# Side-chain recognition between a minibinder and YjhB

The starting design is a 65-residue minibinder that lays its first helix across a β-sheet of its target, the Nudix hydrolase domain of YjhB, a putative ADP-ribose pyrophosphatase from Bacillus subtilis. Every structure here is model-generated, and every binding effect is predicted by scoring those models rather than measured.

Target sequence: TPKADVRGAVFRENQILLVREKHDELWSLPGGFCEIGLSPAENVVKEIKEESGYDTEPSRLLAVLDSHKHSHPPQPYHYYKIFIACSMTDGQGETGIETNHAAFFPEDRLPPLSPKRNTPSQLSMLF

Starting binder: MRSDRFVKENAGDLAKFLRQSNPDFDFKSITIETLKELLRRVFGVLPEDLSDEQYEAIVRKLRSQ

Here is the predicted structure of the unmutated complex.
Amino acid sequence: TPKADVRGAVFRENQILLVREKHDELWSLPGGFCEIGLSPAENVVKEIKEESGYDTEPSRLLAVLDSHKHSHPPQPYHYYKIFIACSMTDGQGETGIETNHAAFFPEDRLPPLSPKRNTPSQLSMLF
Amino acid sequence: MRSDRFVKENAGDLAKFLRQSNPDFDFKSITIETLKELLRRVFGVLPEDLSDEQYEAIVRKLRSQ
Repeated sequence: TPKADVRGAVFRENQILLVREKHDELWSLPGGFCEIGLSPAENVVKEIKEESGYDTEPSRLLAVLDSHKHSHPPQPYHYYKIFIACSMTDGQGETGIETNHAAFFPEDRLPPLSPKRNTPSQLSMLF
Repeated sequence: MRSDRFVKENAGDLAKFLRQSNPDFDFKSITIETLKELLRRVFGVLPEDLSDEQYEAIVRKLRSQ
């Protein structure tokens, strides 16, 4: 199975869930590289819970992108980015409790993004 | 995300991912129904609301390689 980085798109009131890396204070979609034994949908739901505290269920496949499309050699390794829409489950994650590590943002006021994890064009395609 | 944009922007990369994930699968004979089964198995979800025409475009890419 090729290496894949899976990212979850979770919306609330037309705002998208992002998580902040403590090390560089930049924001990205929740997610990460898929673990052995879980489908991308299972991986991303787990990553969303771990990184944001929200319980979600996967709803649909949004995109599959080759990370090195039009890349110039040499590159350390090849991987795919997989984007999956996820919906918050009833009664969980409904709280307005946002943290300095996880919050929802509207398209016109996105925070500083981690470019190695998500490009602005990748986020724009999800809205 | 609109479903026609998914096919236009993702079909080639999707086909590559599926072939690399399933090297022993007979893609030359794939149908829309077996593509849906494969997508569900590989990803855990399907793309939303693709038409049969859009699925057929993906099928053609998979069959051609």

Along binder helix 1, Phe6 rests on target Leu62 and Ala63, Leu14 on Val64, and Phe17 among Pro2, Ala4, Val64, Tyr80 and Ile82. Binder Phe43, in helix 2, and Leu46, in the following loop, form backbone hydrogen bonds with target Ala41 and Leu61, respectively.

Each variant is built on and compared with the reference, the leading design at that point. Edited residues always belong to the binder, and the partners they touch to the target.

## The two helices and the sheet

The first variant is R5F+V42F. Arg5 has no consistent partner, and Val42 only grazes target Ser39 and Pro40. After these edits, the binder is predicted to lose affinity relative to the reference. Phe5 reaches Met125 and Phe42 reaches Thr1, but these peripheral contacts may bury too little of either ring to help.

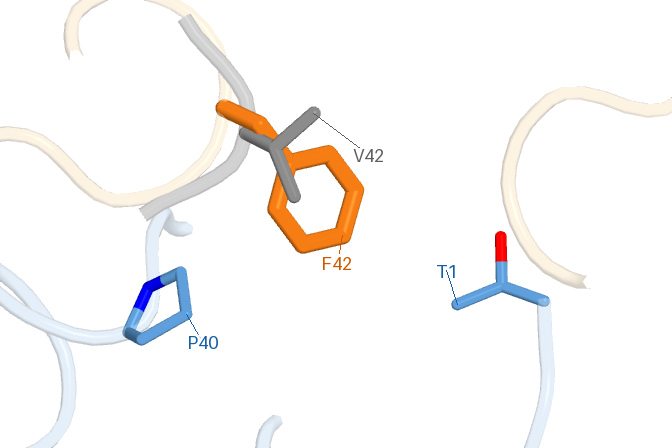
V42F near target Thr1 and Pro40, with the old side chain gray, the new one orange and target residues blue. Dashes in these pictures mark polar contacts in a single prediction; only those that persist from model to model count as bonds in the text.

F6I+F43Y replaces the ring on target Leu62 and Ala63 and the ring among Pro40, Leu61, Val64 and Ile82. Against the reference, the pair is predicted to give a poorer binder. Ile6 keeps the same partners, while Tyr43 loses Pro40. A smaller side chain at 6 or a hydroxyl in the nonpolar site around 43 could be responsible.

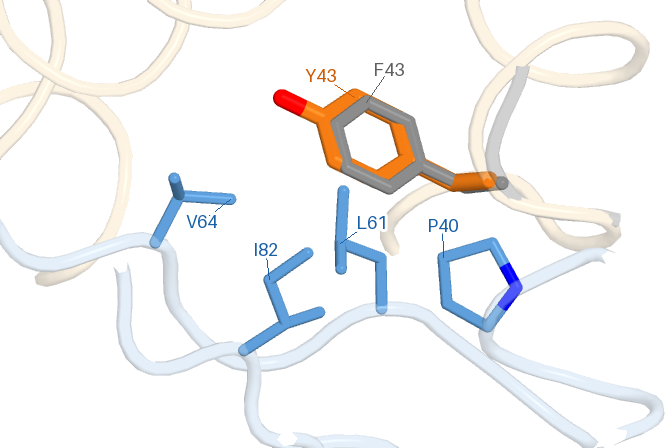
F43Y among target Pro40, Leu61, Val64 and Ile82.

In K16R+L46Y, the outgoing Lys16 forms a salt bridge with target Asp66 and touches Tyr80, while Leu46 bonds through its backbone to Leu61. Calculations indicate that the edits are about neutral toward complex formation. Arg16 retains the bridge but leaves Tyr80 and approaches the like-charged Lys69. Tyr46 keeps the backbone bond, so the main polar links survive.

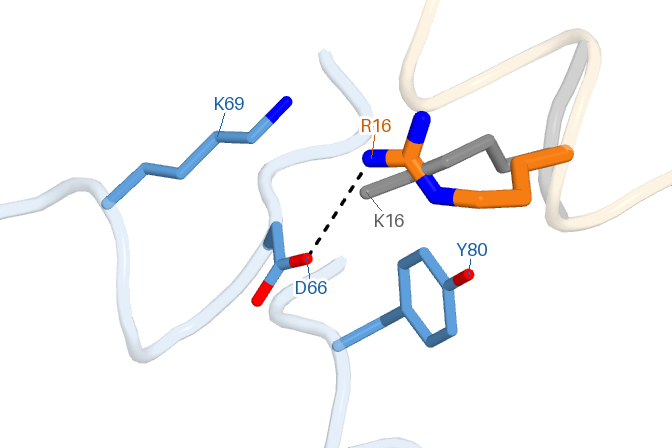
K16R beside target Asp66, Lys69 and Tyr80.

D13A+E48D shortens two acidic residues. Asp13 touches target Leu65, pairs with Lys69 and bonds to the backbone of Asp66, close to that residue's negative charge; Glu48 lies against Arg60. The predicted effect on binding is negligible. Ala13 contacts Val64, Leu65, Asp66 and Tyr80, and Asp48 stays on Arg60. Added packing and relief from repulsion plausibly offset the lost polar bonds.

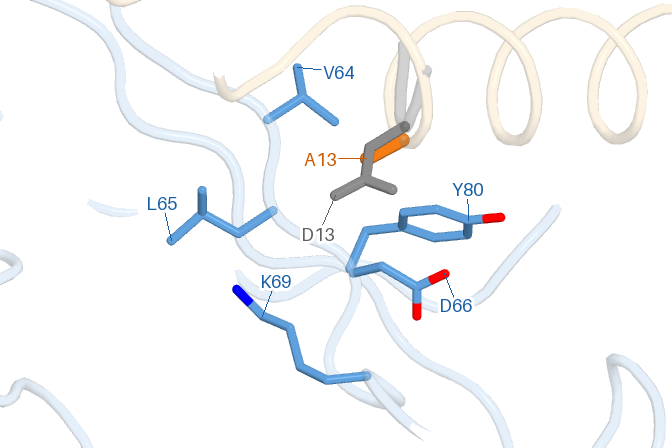
D13A with target Val64, Leu65, Asp66, Lys69 and Tyr80.

K16Q+F43V removes the lysine paired with target Asp66 and the ring lying among Pro40, Leu61, Val64 and Ile82. With these edits, the binder is expected to gain affinity, and the variant becomes the reference. Gln16 hydrogen-bonds to Asp66 and Tyr80. Val43 keeps the Ala41 backbone bond and the Leu61 contact, and binder Asp13 now reaches Val64. A smaller residue at 43 may let the helices settle more comfortably, although neither edit is tested alone.

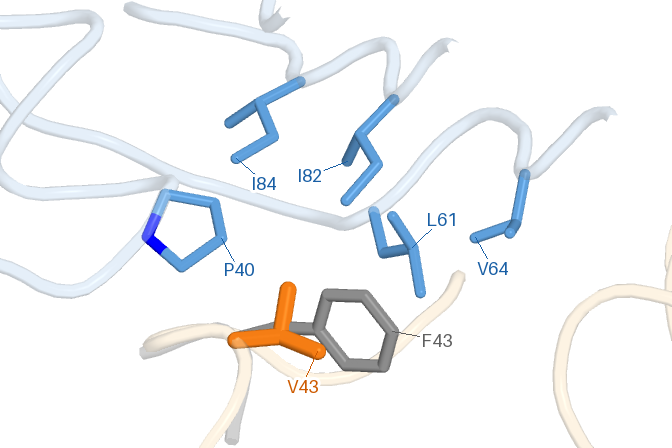
F43V near target Pro40, Leu61, Val64, Ile82 and Ile84.

## The loop and the face of helix 1

L14A+L46W changes the leucine on target Val64 and the one bonded to the Leu61 backbone. This variant is predicted to be a much poorer binder than the reference. Ala14 still touches Val64, but Trp46 loses the backbone bond and merely brushes Ser59, while binder Phe6 leaves Leu61 and Leu62. The pose appears to shift, perhaps because alanine underfills its site or the indole displaces the loop.

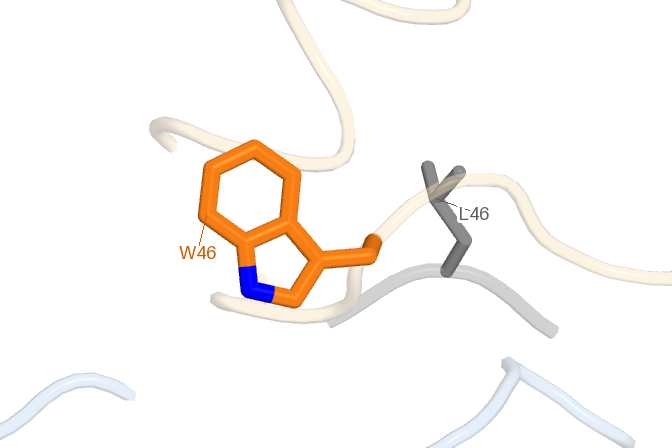
L46W, with the old binder laid onto the new pose and no target residue close enough to draw.

S21F+L46D alters Ser21, in slight contact with target Pro2, and again the backbone-bonded Leu46. Calculations indicate that the pair strongly disfavors complex formation. Phe21 meets Pro2 and Tyr80, and Asp46 preserves the bond. At the other end of helix 1, however, binder Phe6 loses Leu61 and Leu62, and Asn10 loses Ala63. The added ring may lever the helix out of position.

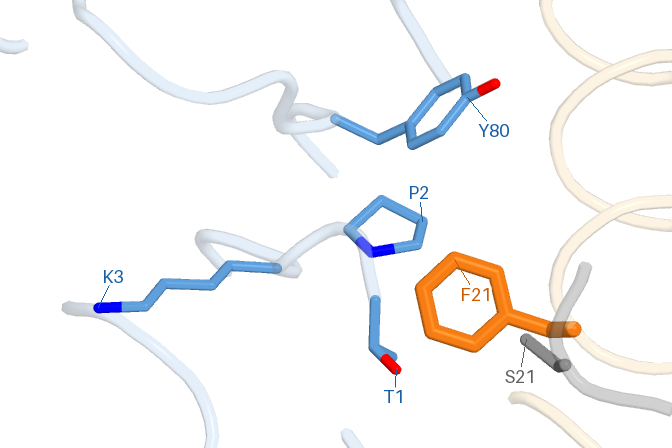
S21F beside target Thr1, Pro2, Lys3 and Tyr80.

S21D+L46V revisits the same residues, next to target Pro2 and Leu61. The modelled effect on binding is unfavorable. Asp21 hydrogen-bonds to Thr1 and touches Pro2, and Val46 keeps the backbone bond. Yet binder Asp13 leaves Val64 and Val43 leaves Leu61, suggesting that new polar contacts at the rim do not repay looser central packing.

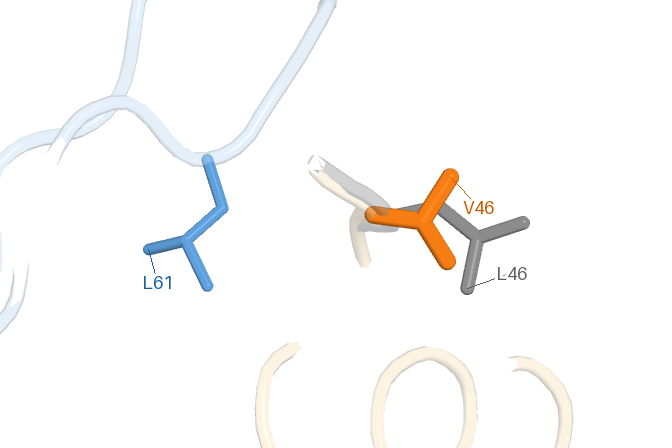
L46V next to target Leu61.

F6L+D13G replaces Phe6, now covering target Leu61 through Ala63, and Asp13, which spans Val64 through Asp66 and pairs with Lys69. After these edits, affinity is predicted to fall below that of the reference. Leu6 touches Leu62 and Met125 instead, and Gly13 makes only faint contact. Since alanine at 13 was tolerated, reduced packing or glycine's low helix propensity is a likelier cause than the missing charge.

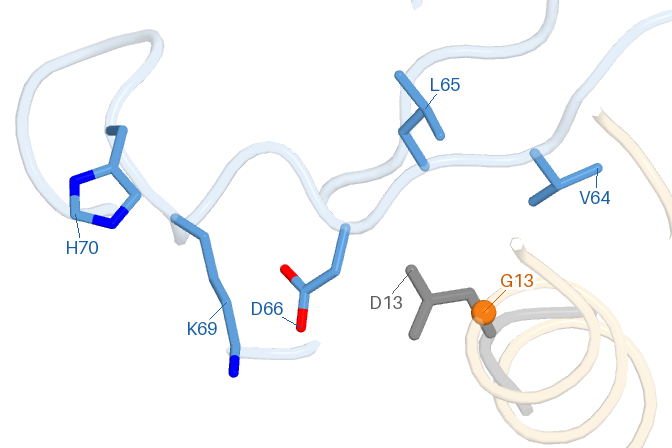
D13G with target Val64, Leu65, Asp66, Lys69 and His70.

## The central strand and its margins

R5V+F6Y+F17Y+R41L edits both helices. In the reference, Arg5 bonds to the backbone of target Met125, Phe6 covers Leu61 through Ala63, Phe17 meets Pro2, Tyr80 and Ile82, and Arg41 skims Ser39. The combination is predicted to leave a weaker binder. Val5 and Leu41 find no regular partner, Tyr6 moves to Ala63, Leu65 and Met125, and Tyr17 adds Val64. Binder Asn10 loses its hydrogen bond to the Val64 backbone, so helix 1 probably sits less well on the strand.

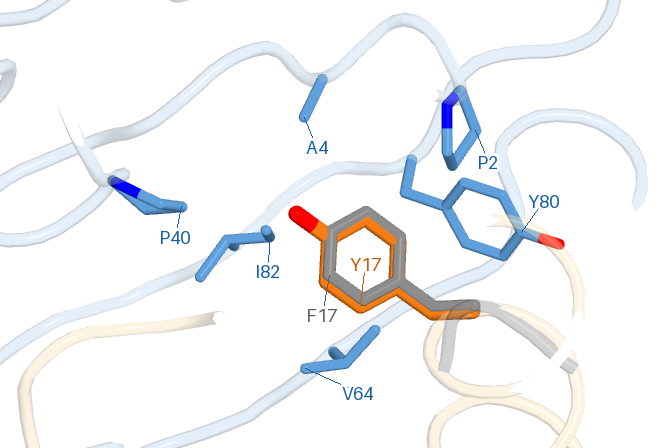
F17Y among target Pro2, Ala4, Pro40, Val64, Tyr80 and Ile82.

N10Q+Q16H+V45L+E48I changes Asn10, on target Ala63 and bonded to Val64; Gln16, bonded to Asp66 and Tyr80; Val45, against Pro58 through Leu61 and Ile84; and Glu48, on Arg60. Calculations indicate that the set strongly disfavors binding. Gln10 and His16 touch Leu65 and Tyr80, respectively, without hydrogen bonds. Leu45 trades Ser59 for Ala41, Ile48 hardly engages, and binder Leu46 loses its backbone bond. Losing anchors in both helix and loop may explain the size of the drop.

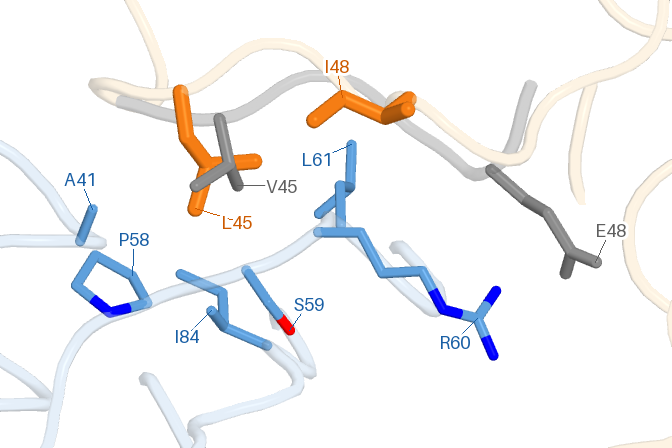
V45L+E48I near target Ala41, Pro58, Ser59, Arg60, Leu61 and Ile84.

R5L+G44A replaces the arginine bonded to target Met125 and a loop glycine just within reach of Ser39 and Ala41. The predicted effect is unfavorable. Leu5 has no lasting contact, Ala44 adds none, and binder Val43 slips from Leu61 to Pro40. The missing arginine bond may matter, or the turn after helix 2 may need a conformation easiest for glycine.

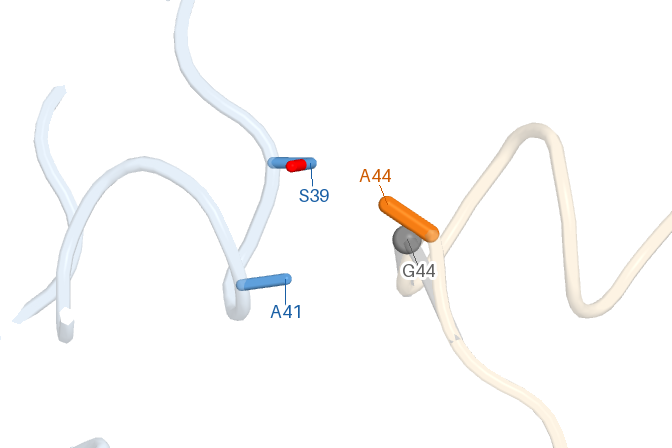
G44A beside target Ser39 and Ala41.

D13E+L14M+V42L+V45D edits Asp13, paired with target Lys69; Leu14, on Val64; Val42, at the fringe of Ser39 and Pro40; and Val45, along Pro58 through Leu61. After these edits, predicted affinity roughly matches the reference, which is retained. Glu13 exchanges the salt bridge for a hydrogen bond to His70, and Met14 spreads over Leu61, Ala63 and Val64. Leu42 stays marginal, Asp45 gives up nearly all its packing, and binder Leu46 loses its backbone bond. Gains along helix 1 may balance losses in the loop.

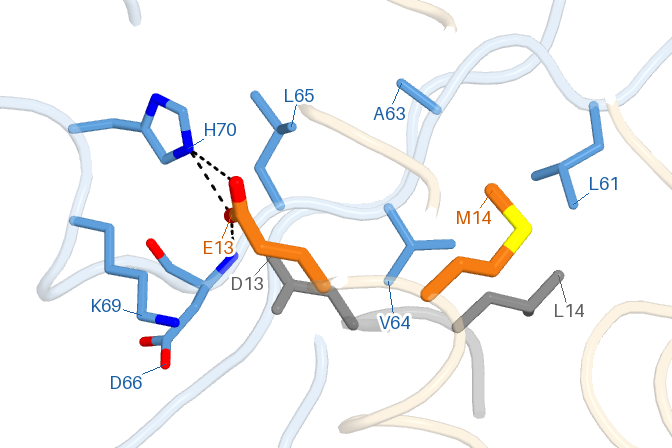
D13E+L14M with target Leu61, Ala63, Val64, Leu65, Asp66, Lys69 and His70.

R5L+V43Y again removes the arginine bonded to target Met125, this time with the valine that touches Leu61 and bonds to Ala41. Against the reference, a poorer binder is predicted. Leu5 remains unengaged, Tyr43 extends to Val64 and Ile82, and binder Gln16 loses its bond to Asp66. Both Tyr43 variants fare worse, hinting at crowding, but the shared R5L could equally explain this result.

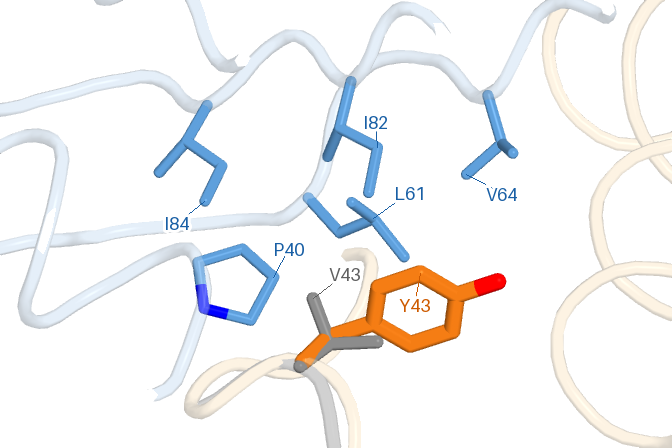
V43Y among target Pro40, Leu61, Val64, Ile82 and Ile84.

L14M+Q20W changes Leu14, on target Val64, and Gln20, which touches Pro2 and hydrogen-bonds to Tyr80. Calculations indicate a large penalty to complex formation. Met14 adds Leu61, and Trp20 lies on Pro2, Lys3 and Tyr80 without the hydrogen bond. Binder Phe6 loses Leu61, and Asn10 loses Ala63 and its Val64 bond. Met14 was tolerated in another combination, so suspicion falls on the bulky indole tilting the helix.

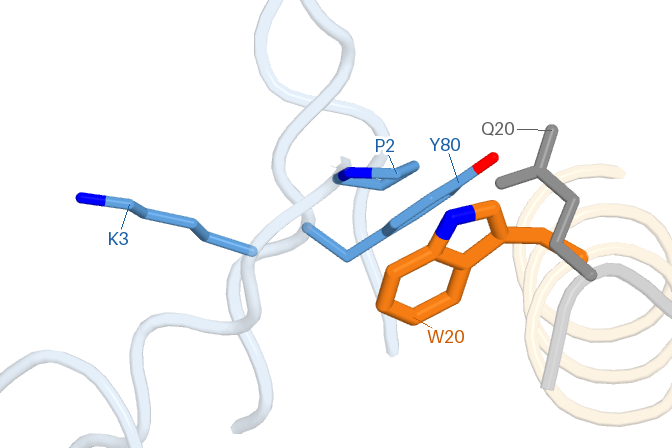
Q20W against target Pro2, Lys3 and Tyr80.

F6M+L14F+Q16N+G44T replaces Phe6 and Leu14, which together cover target Leu61 through Val64; Gln16, bonded to Asp66 and Tyr80; and Gly44, near Ser39. The computed effect on binding is strongly unfavorable. Met6 leaves Leu61 and reaches Met125 and Leu126, Phe14 adds Leu61, Asn16 scarcely reaches Tyr80, and Thr44 bonds to Ser39. Binder Asn10 again loses its Val64 bond, suggesting that the reshaped hydrophobic face pulls helix 1 out of register.

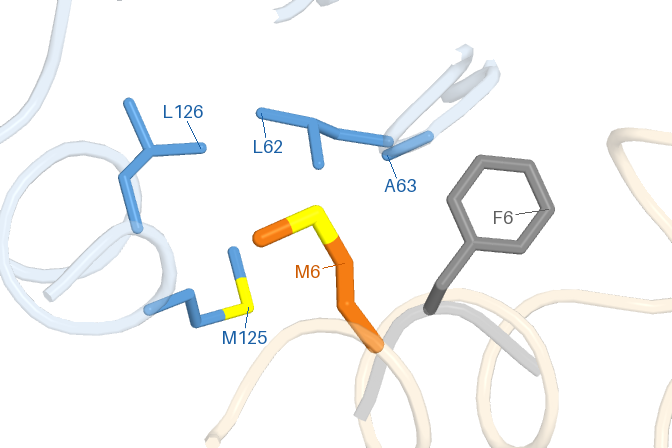
F6M near target Leu62, Ala63, Met125 and Leu126, with the old binder laid onto the new pose.

## The polar residues of helix 1 and the rim

N10S+D13N+Q16E+S21A changes Asn10, bonded to target Val64; Asp13, paired with Lys69 but close to Asp66; Gln16, bonded to Asp66 and Tyr80; and Ser21, at the edge of Pro2. After these edits, the binder is predicted to gain affinity, and this variant becomes the reference. Ser10 and Asn13 both hydrogen-bond to the Val64 backbone, and Asn13 also touches Leu65 and Tyr80. Ala21 settles on Pro2, binder Leu14 gains Leu61, and Glu16 keeps only a glancing contact with Tyr80. Compact, neutral side chains probably let the helix approach the strand more closely, though no single edit can be credited.

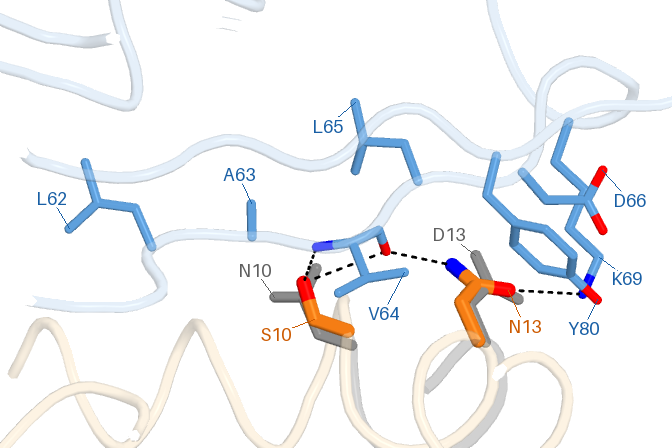
N10S+D13N along target Leu62 through Asp66, with Lys69 and Tyr80.

Q20M+A21S replaces the glutamine bonded to target Tyr80 and the alanine resting on Pro2. Against the reference, predicted binding is essentially unchanged, and the edits are not kept. Met20 lies against Pro2 and Tyr80, Ser21 loosens from Pro2, and binder Phe17 gains Ala4. Flexible nonpolar packing can apparently stand in for the hydrogen bond.

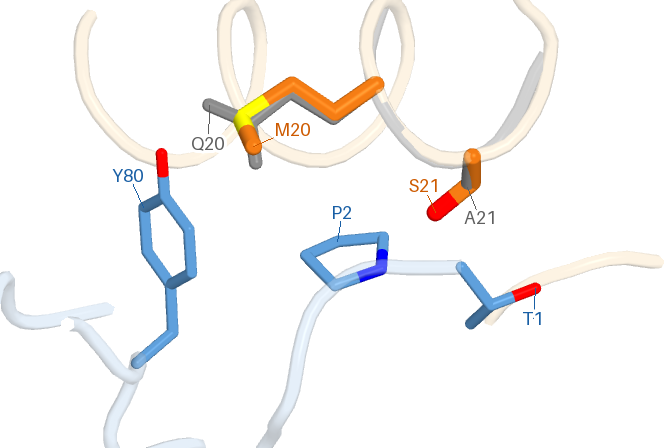
Q20M+A21S beside target Thr1, Pro2 and Tyr80.

E9I+D49W removes Glu9, which hardly reaches target Val64, and Asp49, now in a salt bridge with Arg60. Calculations indicate that the pair strongly disfavors complex formation. Ile9 contacts Leu61 and Trp49 lies against Arg60 without the charge pairing. Binder Arg2 loses backbone bonds to Met125 and Phe127, and Asn13 leaves Tyr80. The lost bridge and a shifted helix may both contribute.

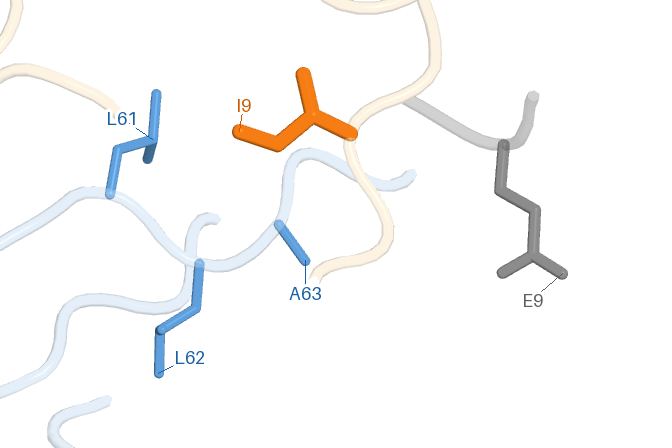
E9I near target Leu61, Leu62 and Ala63, with the old binder laid onto the new pose.

## The interface as a whole

The best design overall carries N10S+D13N+K16E+S21A+F43V relative to the start. It is predicted to bind better than the starting design, and its interface is modelled with confidence.

Final binder: MRSDRFVKESAGNLAEFLRQANPDFDFKSITIETLKELLRRVVGVLPEDLSDEQYEAIVRKLRSQ

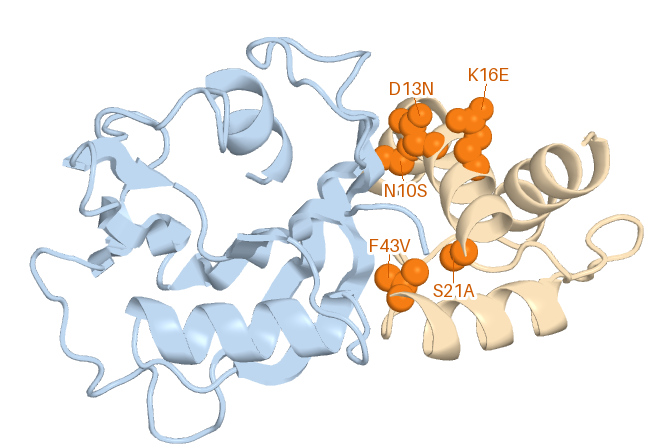
The final complex, with the target pale blue, the binder pale orange and side chains that differ from the start as orange spheres.

The predictions favor a helix seated closely on target Leu61 through Leu65. Binder Phe6, Leu14 and Phe17 supply the hydrophobic face, while compact polar residues at 10 and 13 bond to the backbone of target Val64. Every variant replacing Phe6 or Arg5 fares worse, though always with other edits; Arg5 and Arg2 bond to backbone at the target's C-terminal end. Binder positions 13 and 16 need no salt bridge, 20 accepts glutamine or methionine, and 21 suits alanine or serine.

At the second contact patch, the models favor a small hydrophobic residue at binder 43, glycine at 44, the backbone bonds to target Ala41 and Leu61, and an acid at binder 49 facing target Arg60. They weigh against large rings at binder 20 and 21, tyrosine at 43, and added bulk that wins contacts at the rim while loosening helix 1 from the central strand.